Client: A leucine in one of the target's loops sits against my nanobody's framework and CDR2. The target is a nucleotidyltransferase domain-containing protein from Bacteroidota.

Target: MFGLKDSDIEAMNHVLRAFPGIEEAVIFGSRAMGNYRRGSDVDIALFGEGVDVDTAQKVAWQLNEETLMPYRFDVLSYANISNPDLRDHIRRVGLTLYSTNPHRIAGEPVEEYLKSK

Starting nanobody: QVQLVESGGGLVQAGGSLRLSCAASGSISNIDSMGWYRQAPGKERELVAAIKRRGFTLYADSVKGRFTISRDNAKNTVYLQMNSLKPEDTAVYYCNFIDRDDSSGYRDYYDYWGKGTPVTVSS

In silico complex, binder last:
């Protein structure tokens, strides 16, 4: 899924679970669109009350520096994105990686999450 | 072209110690991680220890407290100090480097693997 190994996704979820404010983490960019390459960046948008730029930076640090995954991770707080084209891109193509809602499954469109809010 | 050369393996009594070394020859400039894996006969290769570019270390649960990974970045060399060795540690030990290519326009990564150095721990 997303051109990532199951062990990669498990390592990512382990990091994400350490941040209780994160309600949803969403893959966007090439790995959501399916036009990725082996070494493509992993682009993640975080959702949840209190999920700010500092939270996104801490998640990025752990993924980039404290795991063995060879990818570059770009992590954003969705609430703090000012660029409307980027917000629109995430809405159109974003796919759930991680959710605290037991009814949400990885690979589901983020638009379904956003409509329920 | 990059080659990895392991050394330091051999036969040792249980409770003993060994120090493995692995040096890269050739041009390698953007190391993302260095590590040690092992494979015993009939088993899959498993991670033993790794060190990430900014110093984060990771160990298999089976070796925590007994093995220590270290490196010399100036020499592109990684080490594994193996103390309190057990017969269960018997395996071929392989070093692994991940080199990350941050070239303009594309990101990619390359794994390099050593040929392996056998370690036998007798009871």
């Amino acid at each position: 899924m997303f051109g990532l190994k199951d062990s990669d996704i498990e390592a990512m979820n382990h990091v994400l679970r350490a941040f209780p404010g994160i309600e949803e983490a969403v893959i966007f960019g090439s790995r959501a669109m399916g036009n990725y390459r082996r070494g493509s960046d992993v682009d993640i948008a975080l959702f949840g009350e209190g999920v700010d730029v500092d939270t996104a930076q801490k998640v990025a640090w752990q993924l980039n520096e404290e795991t063995l995954m060879p990818y570059r991770f770009d992590v954003l707080s969705y609430a703090n994105i000012s660029n409307p084209d980027l917000r629109d891109h995430i809405r159109r193509v974003g796919l759930t990686l991680y959710s605290t809602n037991p009814h949400r499954i990885a690979g589901e469109p983020v638009e379904e999450y956003l409509k329920s809010k | 072209q990059v080659q990895l050369v392991e050394s330091g393996g051999g036969l040792v009594q249980a409770g003993g110690s060994l120090r493995l070394s692995c040096a890269a020859s050739g041009s390698i400039s953007n190391i993302d991680s260095m590590g040690w894996y092992r494979q015993a006969p009939g088993k899959e290769r498993e991670l033993v220890a790794a060190i990430k570019r900014r110093g984060f270390t990771l160990y298999a649960d089976s070796v925590k407290g007994r093995f220590t990974i270290s490196r010399d970045n100036a020499k592109n060399t990684v080490y594994l100090q193996m103390n309190s060795l057990k017969p269960e540690d018997t395996a071929v030990y392989y070093c692994n480097f991940i080199d990350r290519d941050d070239s303009s326009g594309y990101r990619d990564y390359y794994d390099y693997w050593g040929k392996g150095t056998p370690v036998t721990v007798s009871s």

Consultant: That is target L68, met by binder L47, A50 and L58, numbering sequentially along each chain rather than by an antibody scheme. CDR2 also faces the target's acidic E65 and E66, while CDR3 reaches its R37, R38 and P70 to R72. Every structure and outcome here is a model's prediction, untested by experiment. Each variant is compared with the reference, the best design so far.

Client: Binder A50 rests on target L68, R53 grazes E65, and Y109 contacts R38, G39, P70 and Y71. If A50T, R53F and Y109Q were made, would binding suffer?

Consultant: Yes, predicted binding would suffer greatly. No reliable pose emerges. Losing the ring at 109 is a plausible cause, but the edits cannot be separated.

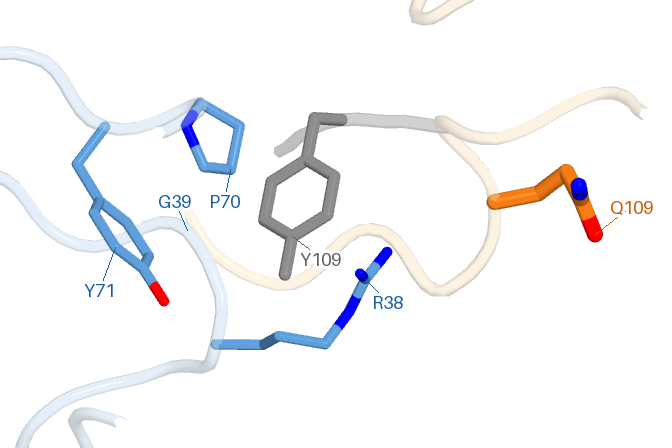
Y109Q overlaid on the reference pose by target R38, G39, P70 and Y71, with the old side chain gray, the new orange and the target blue. Dashes in these pictures mark polar contacts in a single prediction; a bond that most other predictions lack is treated as absent in the text.

Client: Binder R107 pairs with target D41 beside R72. Estimate whether R107N, with A50P and Y109N at the contacts just described, improves, impairs or maintains binding.

Consultant: It likely impairs binding severely, again without a dependable pose. Proline may distort CDR2, and both asparagines give up large contacting side chains.

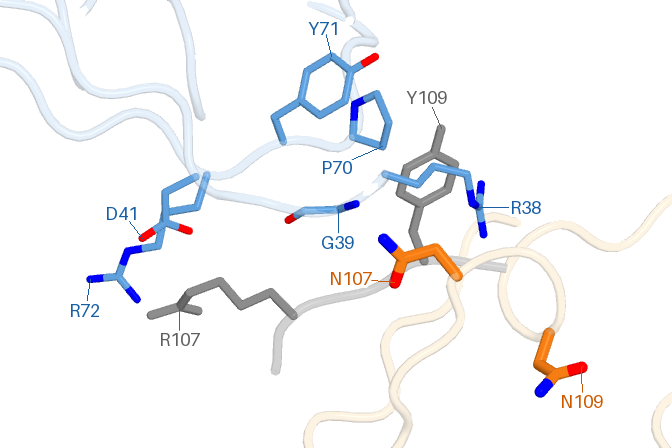
R107N and Y109N overlaid on the reference pose near target R38, D41, P70 and R72.

Client: Binder Y106 lies against target R37; G105 and D111 have no lasting contact. Before I order G105S, Y106E and D111E, do they hurt binding?

Consultant: No, they are predicted to help, and this becomes the reference. E106 still lies against R37 and adds a salt bridge, while binder R100 gains target Y71. Charge pairing probably contributes, though S105 and E111 could act indirectly.

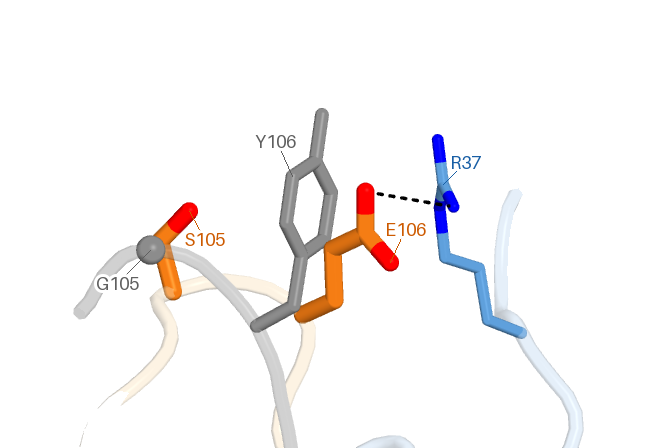
Y106E and G105S with target R37.

Client: Binder R54 touches target W61 and pairs with E65, R107 pairs with D41, and D102 has no steady partner. Characterise the effect of R54N, D102E and R107Y.

Consultant: Unfavourable: modelled binding suffers. N54 hydrogen-bonds to target E65, but Y107 only brushes G39 to D41, and binder R53 loses its own pairing with E65. The lost salt bridges seem to go uncompensated.

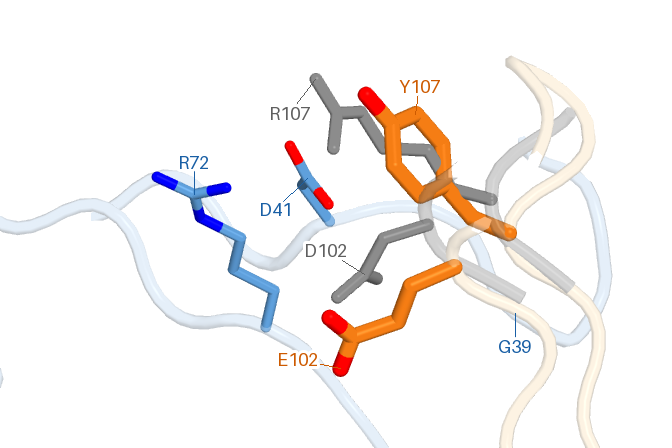
R107Y and D102E with target G39, D41 and R72.

Client: Binder E106 pairs with target R37, as R54 does with E65 and R107 with D41. After R54N, E106Y and R107Y, does the binder attach better?

Consultant: No, it is expected to attach less well. Y106 meets target R37 and Y107 meets R72, but N54 hardly reaches W61 or E65. Here, ring contacts apparently fail to repay the missing charge pairs.

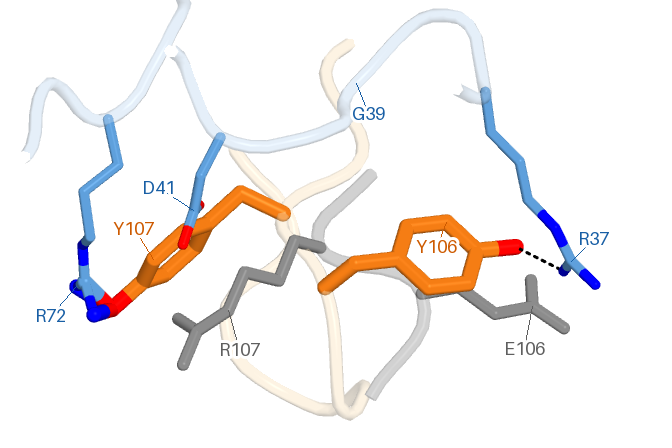
R107Y and E106Y with target R37, G39, D41 and R72.

Client: Binder F56 touches target E66 and I98 grazes P70. R100 pairs with D41, touches Y71 and bonds to the G39 and P70 backbone. Would binding suffer with F56Y, I98F and R100D?

Consultant: Yes, badly, in the prediction, and no trustworthy pose remains. Aspartate may repel target D41, or the larger F98 may crowd the loop.

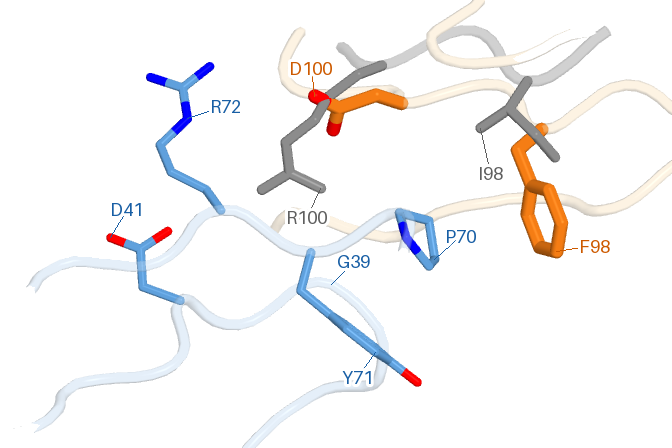
R100D and I98F with target G39, D41, P70 and Y71.

Client: Binder K52 hydrogen-bonds to the backbone of target T67 and M69, R53 pairs with E65, and D32 skims L68 to P70. What is your estimate for D32T, K52G and R53G?

Consultant: They likely impair binding greatly. None of the new residues holds a contact, and binder L47 loses target L68, although I98 gains P70. The glycines probably strip CDR2 of its polar anchoring.

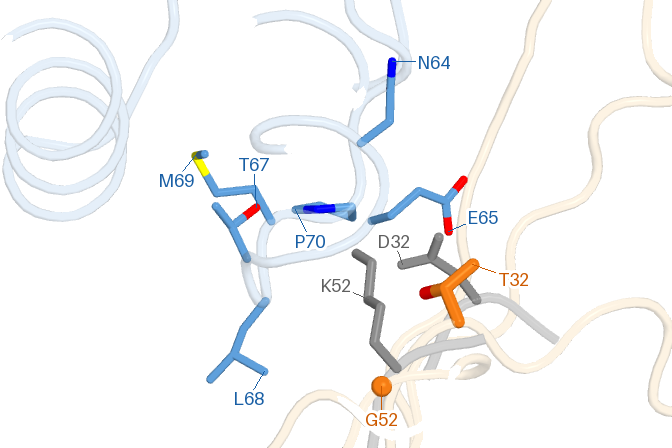
K52G and D32T with target E65, T67, L68 and M69.

Client: Binder R54 and R100 pair with target E65 and D41, and Y109 hydrogen-bonds to R38. Before I order R54S, R100W and Y109F, do they hurt?

Consultant: Yes, computed binding suffers. S54 hydrogen-bonds to target E65, W100 covers P70 and Y71, and F109 keeps the backbone bond to R38 but not the side-chain one. The lost polar contacts may outweigh the added packing.

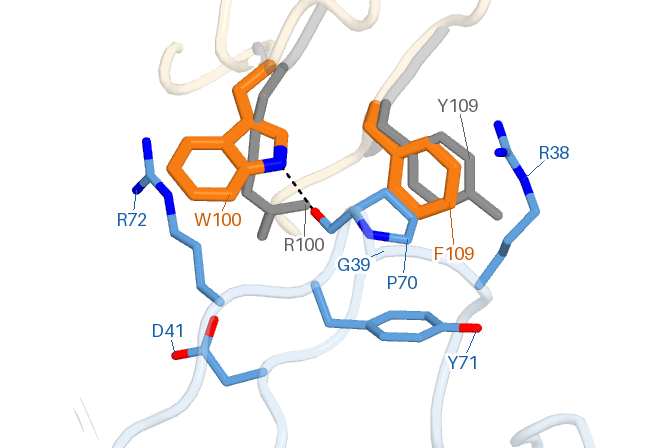
Y109F and R100W with target R38, D41, P70 and Y71.

Client: Binder L58 touches target L68, R54 pairs with E65, and R100 and R107 share D41. Characterise R54N, L58K, R100I and R107Y together.

Consultant: Favourable: predicted binding improves, making this the reference. N54 bonds to target E65's side chain and backbone, K58 keeps L68, and I100 rests on P70. Y107 lies against G39 and R72 and bonds to P70's backbone. Binder F56 spreads onto target T67 and L68, while K52 trades M69's backbone for N64's.

R54N and R107Y appear in earlier losing variants, so context matters. Perhaps replacing R100 frees P70's backbone for the tyrosine and eases repulsion near target R72, though L58K may also contribute.

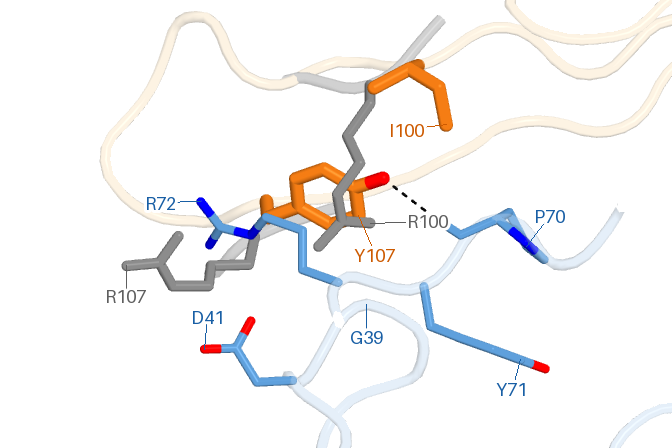
R107Y and R100I with target G39, D41, P70 and R72.

Client: Binder E106 pairs with target R37; D102 and S104 lack stable contacts. After D102E, S104T and E106Y, does it attach better?

Consultant: No, it is predicted to attach far less well. Y106 touches R37 without the salt bridge, and binder L47, I100 and Y107 lose target L68, P70 and G39 respectively. This fits a preference for acid at 106, without isolating it.

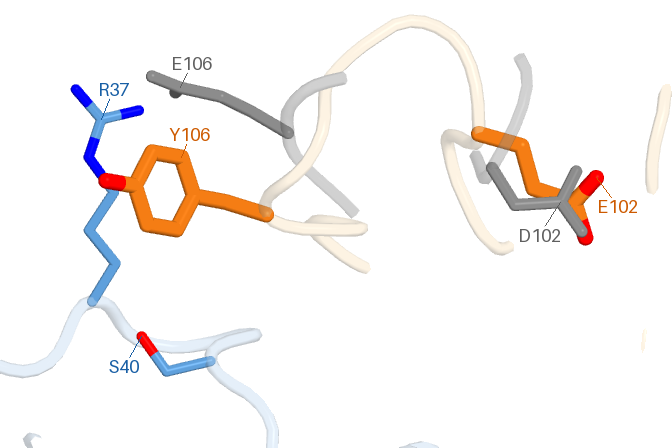
E106Y and D102E with target R37 and S40.

Client: Binder F56 covers target E66 to L68, Y107 bonds to P70, D108 pairs with R38, and Y109 lies on R38, P70 and Y71. Would F56I, Y107F, D108N and Y109W make binding suffer?

Consultant: Yes, modelled binding falls sharply. W109 keeps its predecessor's contacts, but I56 reaches only target E66, F107 loses the P70 bond, and N108 loses the salt bridge. Any of those losses could be responsible.

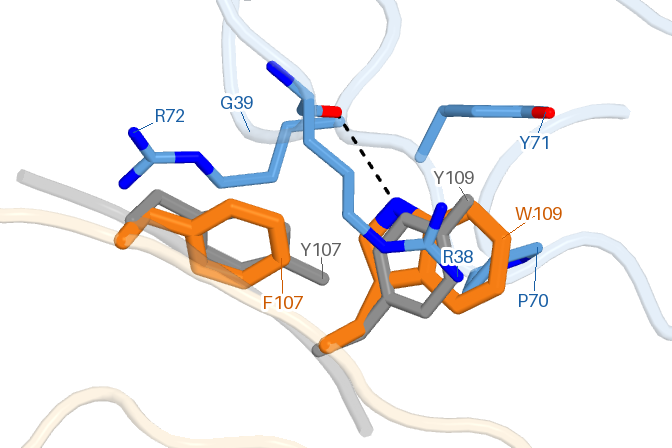
Y109W and Y107F with target R38, P70, Y71 and R72.

Client: Binder D32 and D102 have no steady partners, while E106 pairs with target R37. Estimate the effect of D32L, D102E and E106Y.

Consultant: They likely impair binding severely, leaving no credible pose to interpret. Losing the acid at 106 is again suspect, but D102E recurs too.

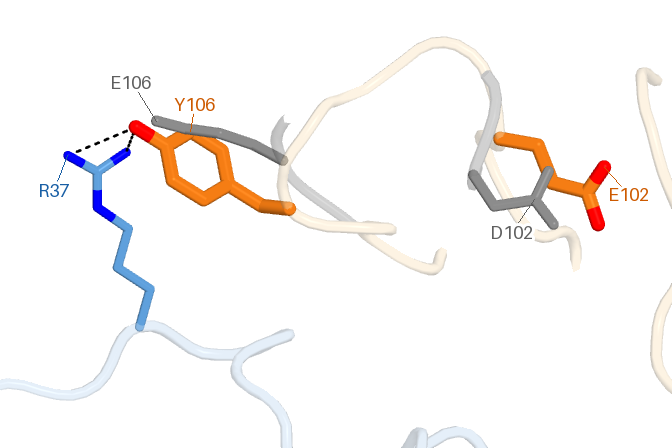
E106Y and D102E with target R37.

Client: Binder I98 grazes target P70, E106 pairs with R37, and Y107 contacts G39, P70 and R72. Before I98V, E106G and Y107D go on the order sheet, do they hurt?

Consultant: Yes, expected binding suffers. V98 still grazes target P70 and G106 merely skims G39. D107 touches R37 and bonds backbone to backbone with G39, but sits near acidic D41. That repulsion and the lost ring may outweigh a new salt bridge from binder E111 to target K5.

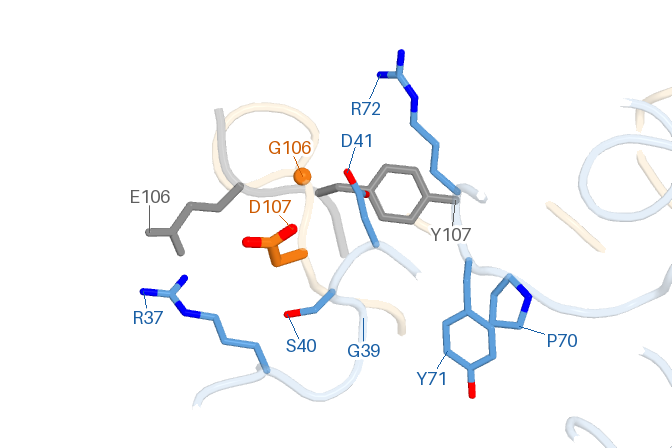
Y107D and E106G with target R37, G39, D41 and R72.

Client: Binder K52 bonds to the backbone of target N64 and T67, F56 covers E66 to L68, and I98 brushes P70. Characterise K52T, F56Y and I98P.

Consultant: Strongly unfavourable for predicted binding, with no settled pose. Threonine is probably too short to replace lysine's bonds, and proline may disturb the base of CDR3.

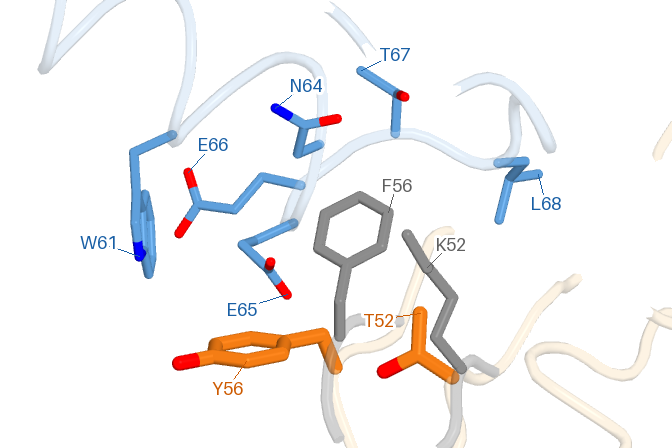
F56Y and K52T overlaid on the reference pose near target N64, E66, T67 and L68.

Client: Binder S33, R53 and D99 make no persistent target contact in the reference. After S33V, R53S and D99E, does it attach better?

Consultant: Yes, it is predicted to attach better, and this becomes the reference. V33 settles against target L68, while S53 and E99 stay uninvolved. Fuller nonpolar cover of that leucine is the likeliest explanation, though no variant isolates it.

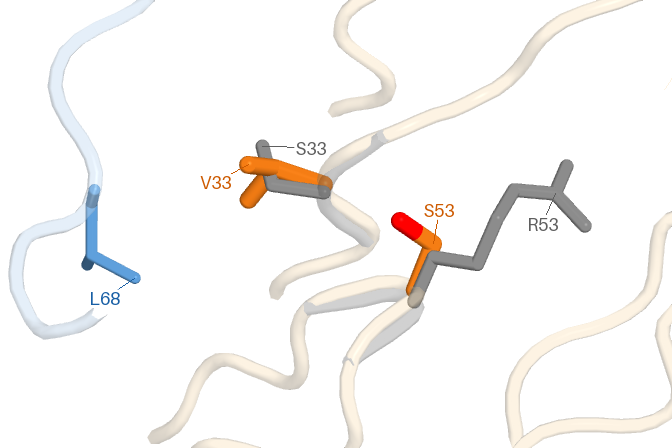
S33V and R53S with target L68.

Client: Binder A50 and F56 touch target L68, E106 now simply rests on R37, and Y109 contacts R38, P70 and Y71. If A50W, F56I, E106S and Y109F were made, would binding suffer?

Consultant: Yes, computed binding would suffer heavily. Without a convincing pose the cause is uncertain, but tryptophan may overfill the space beside L68.

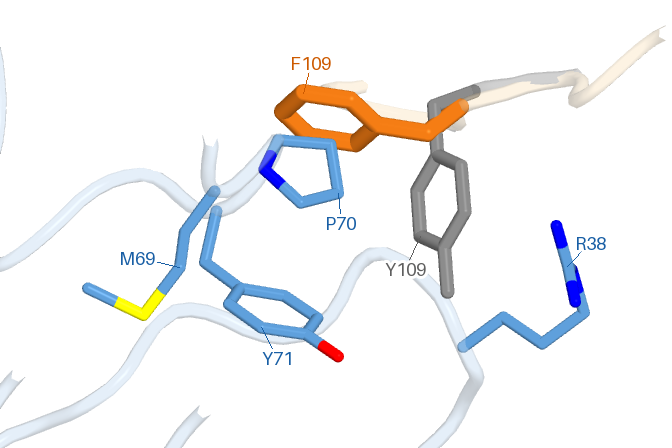
Y109F overlaid on the reference pose near target R38, M69, P70 and Y71.

Client: Binder N54 bonds to target E65, I100 rests on P70, and Y109 spans R38, P70 and Y71. Do N54R, I100Y and Y109F improve, impair or maintain binding?

Consultant: They likely impair it greatly. R54 scarcely reaches target E65, and F109 loses Y71. Y100 bonds to G39's backbone and leans on R72, while binder Y107 loses R72 and its P70 bond. The bulkier residue at 100 may displace Y107.

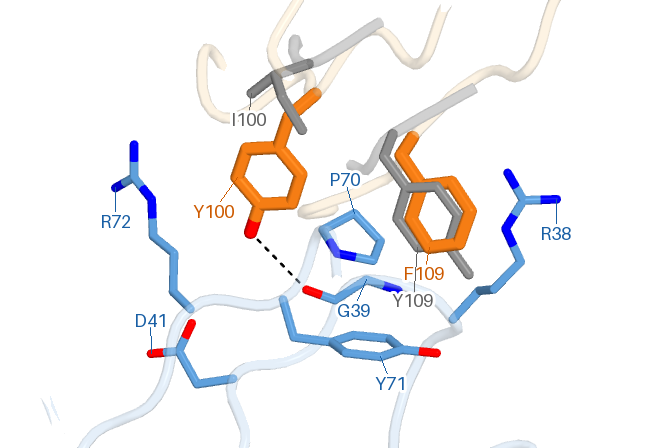
Y109F and I100Y with target R38, G39, P70, Y71 and R72.

Client: Which design is best overall?

Consultant: The one carrying S33V, R53S, R54N, L58K, D99E, R100I, G105S, Y106E, R107Y and D111E. It is predicted to bind far better than the start, with a confidently modelled interface.

Its sequence: QVQLVESGGGLVQAGGSLRLSCAASGSISNIDVMGWYRQAPGKERELVAAIKSNGFTKYADSVKGRFTISRDNAKNTVYLQMNSLKPEDTAVYYCNFIEIDDSSSEYDYYEYWGKGTPVTVSS

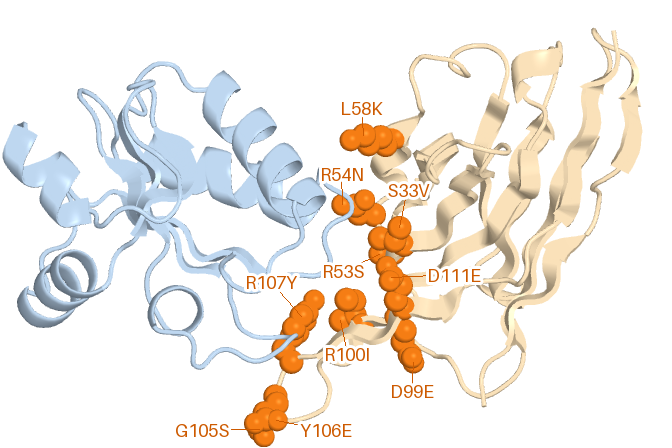
The final complex, with the target pale blue, the binder pale orange and side chains that differ from the start as orange spheres.

Client: What does this target want from a binder?

Consultant: The edits come in groups, so individual preferences are inferences. The predictions favour nonpolar cover for target L68 from binder V33, L47, a small A50 and an aromatic F56. Alongside, they favour K52 reaching the target's backbone and N54 hydrogen-bonding to its E65.

In CDR3, they favour an aliphatic I100 on target P70 combined with Y107 against G39 and R72, acids at 106 and 108 facing target R37 and R38, and Y109 across R38, P70 and Y71. They argue against shortening binder K52, enlarging A50, removing those acids, putting an acid or a bulky ring at 100, or swapping the tyrosines at 107 and 109 for smaller polar side chains.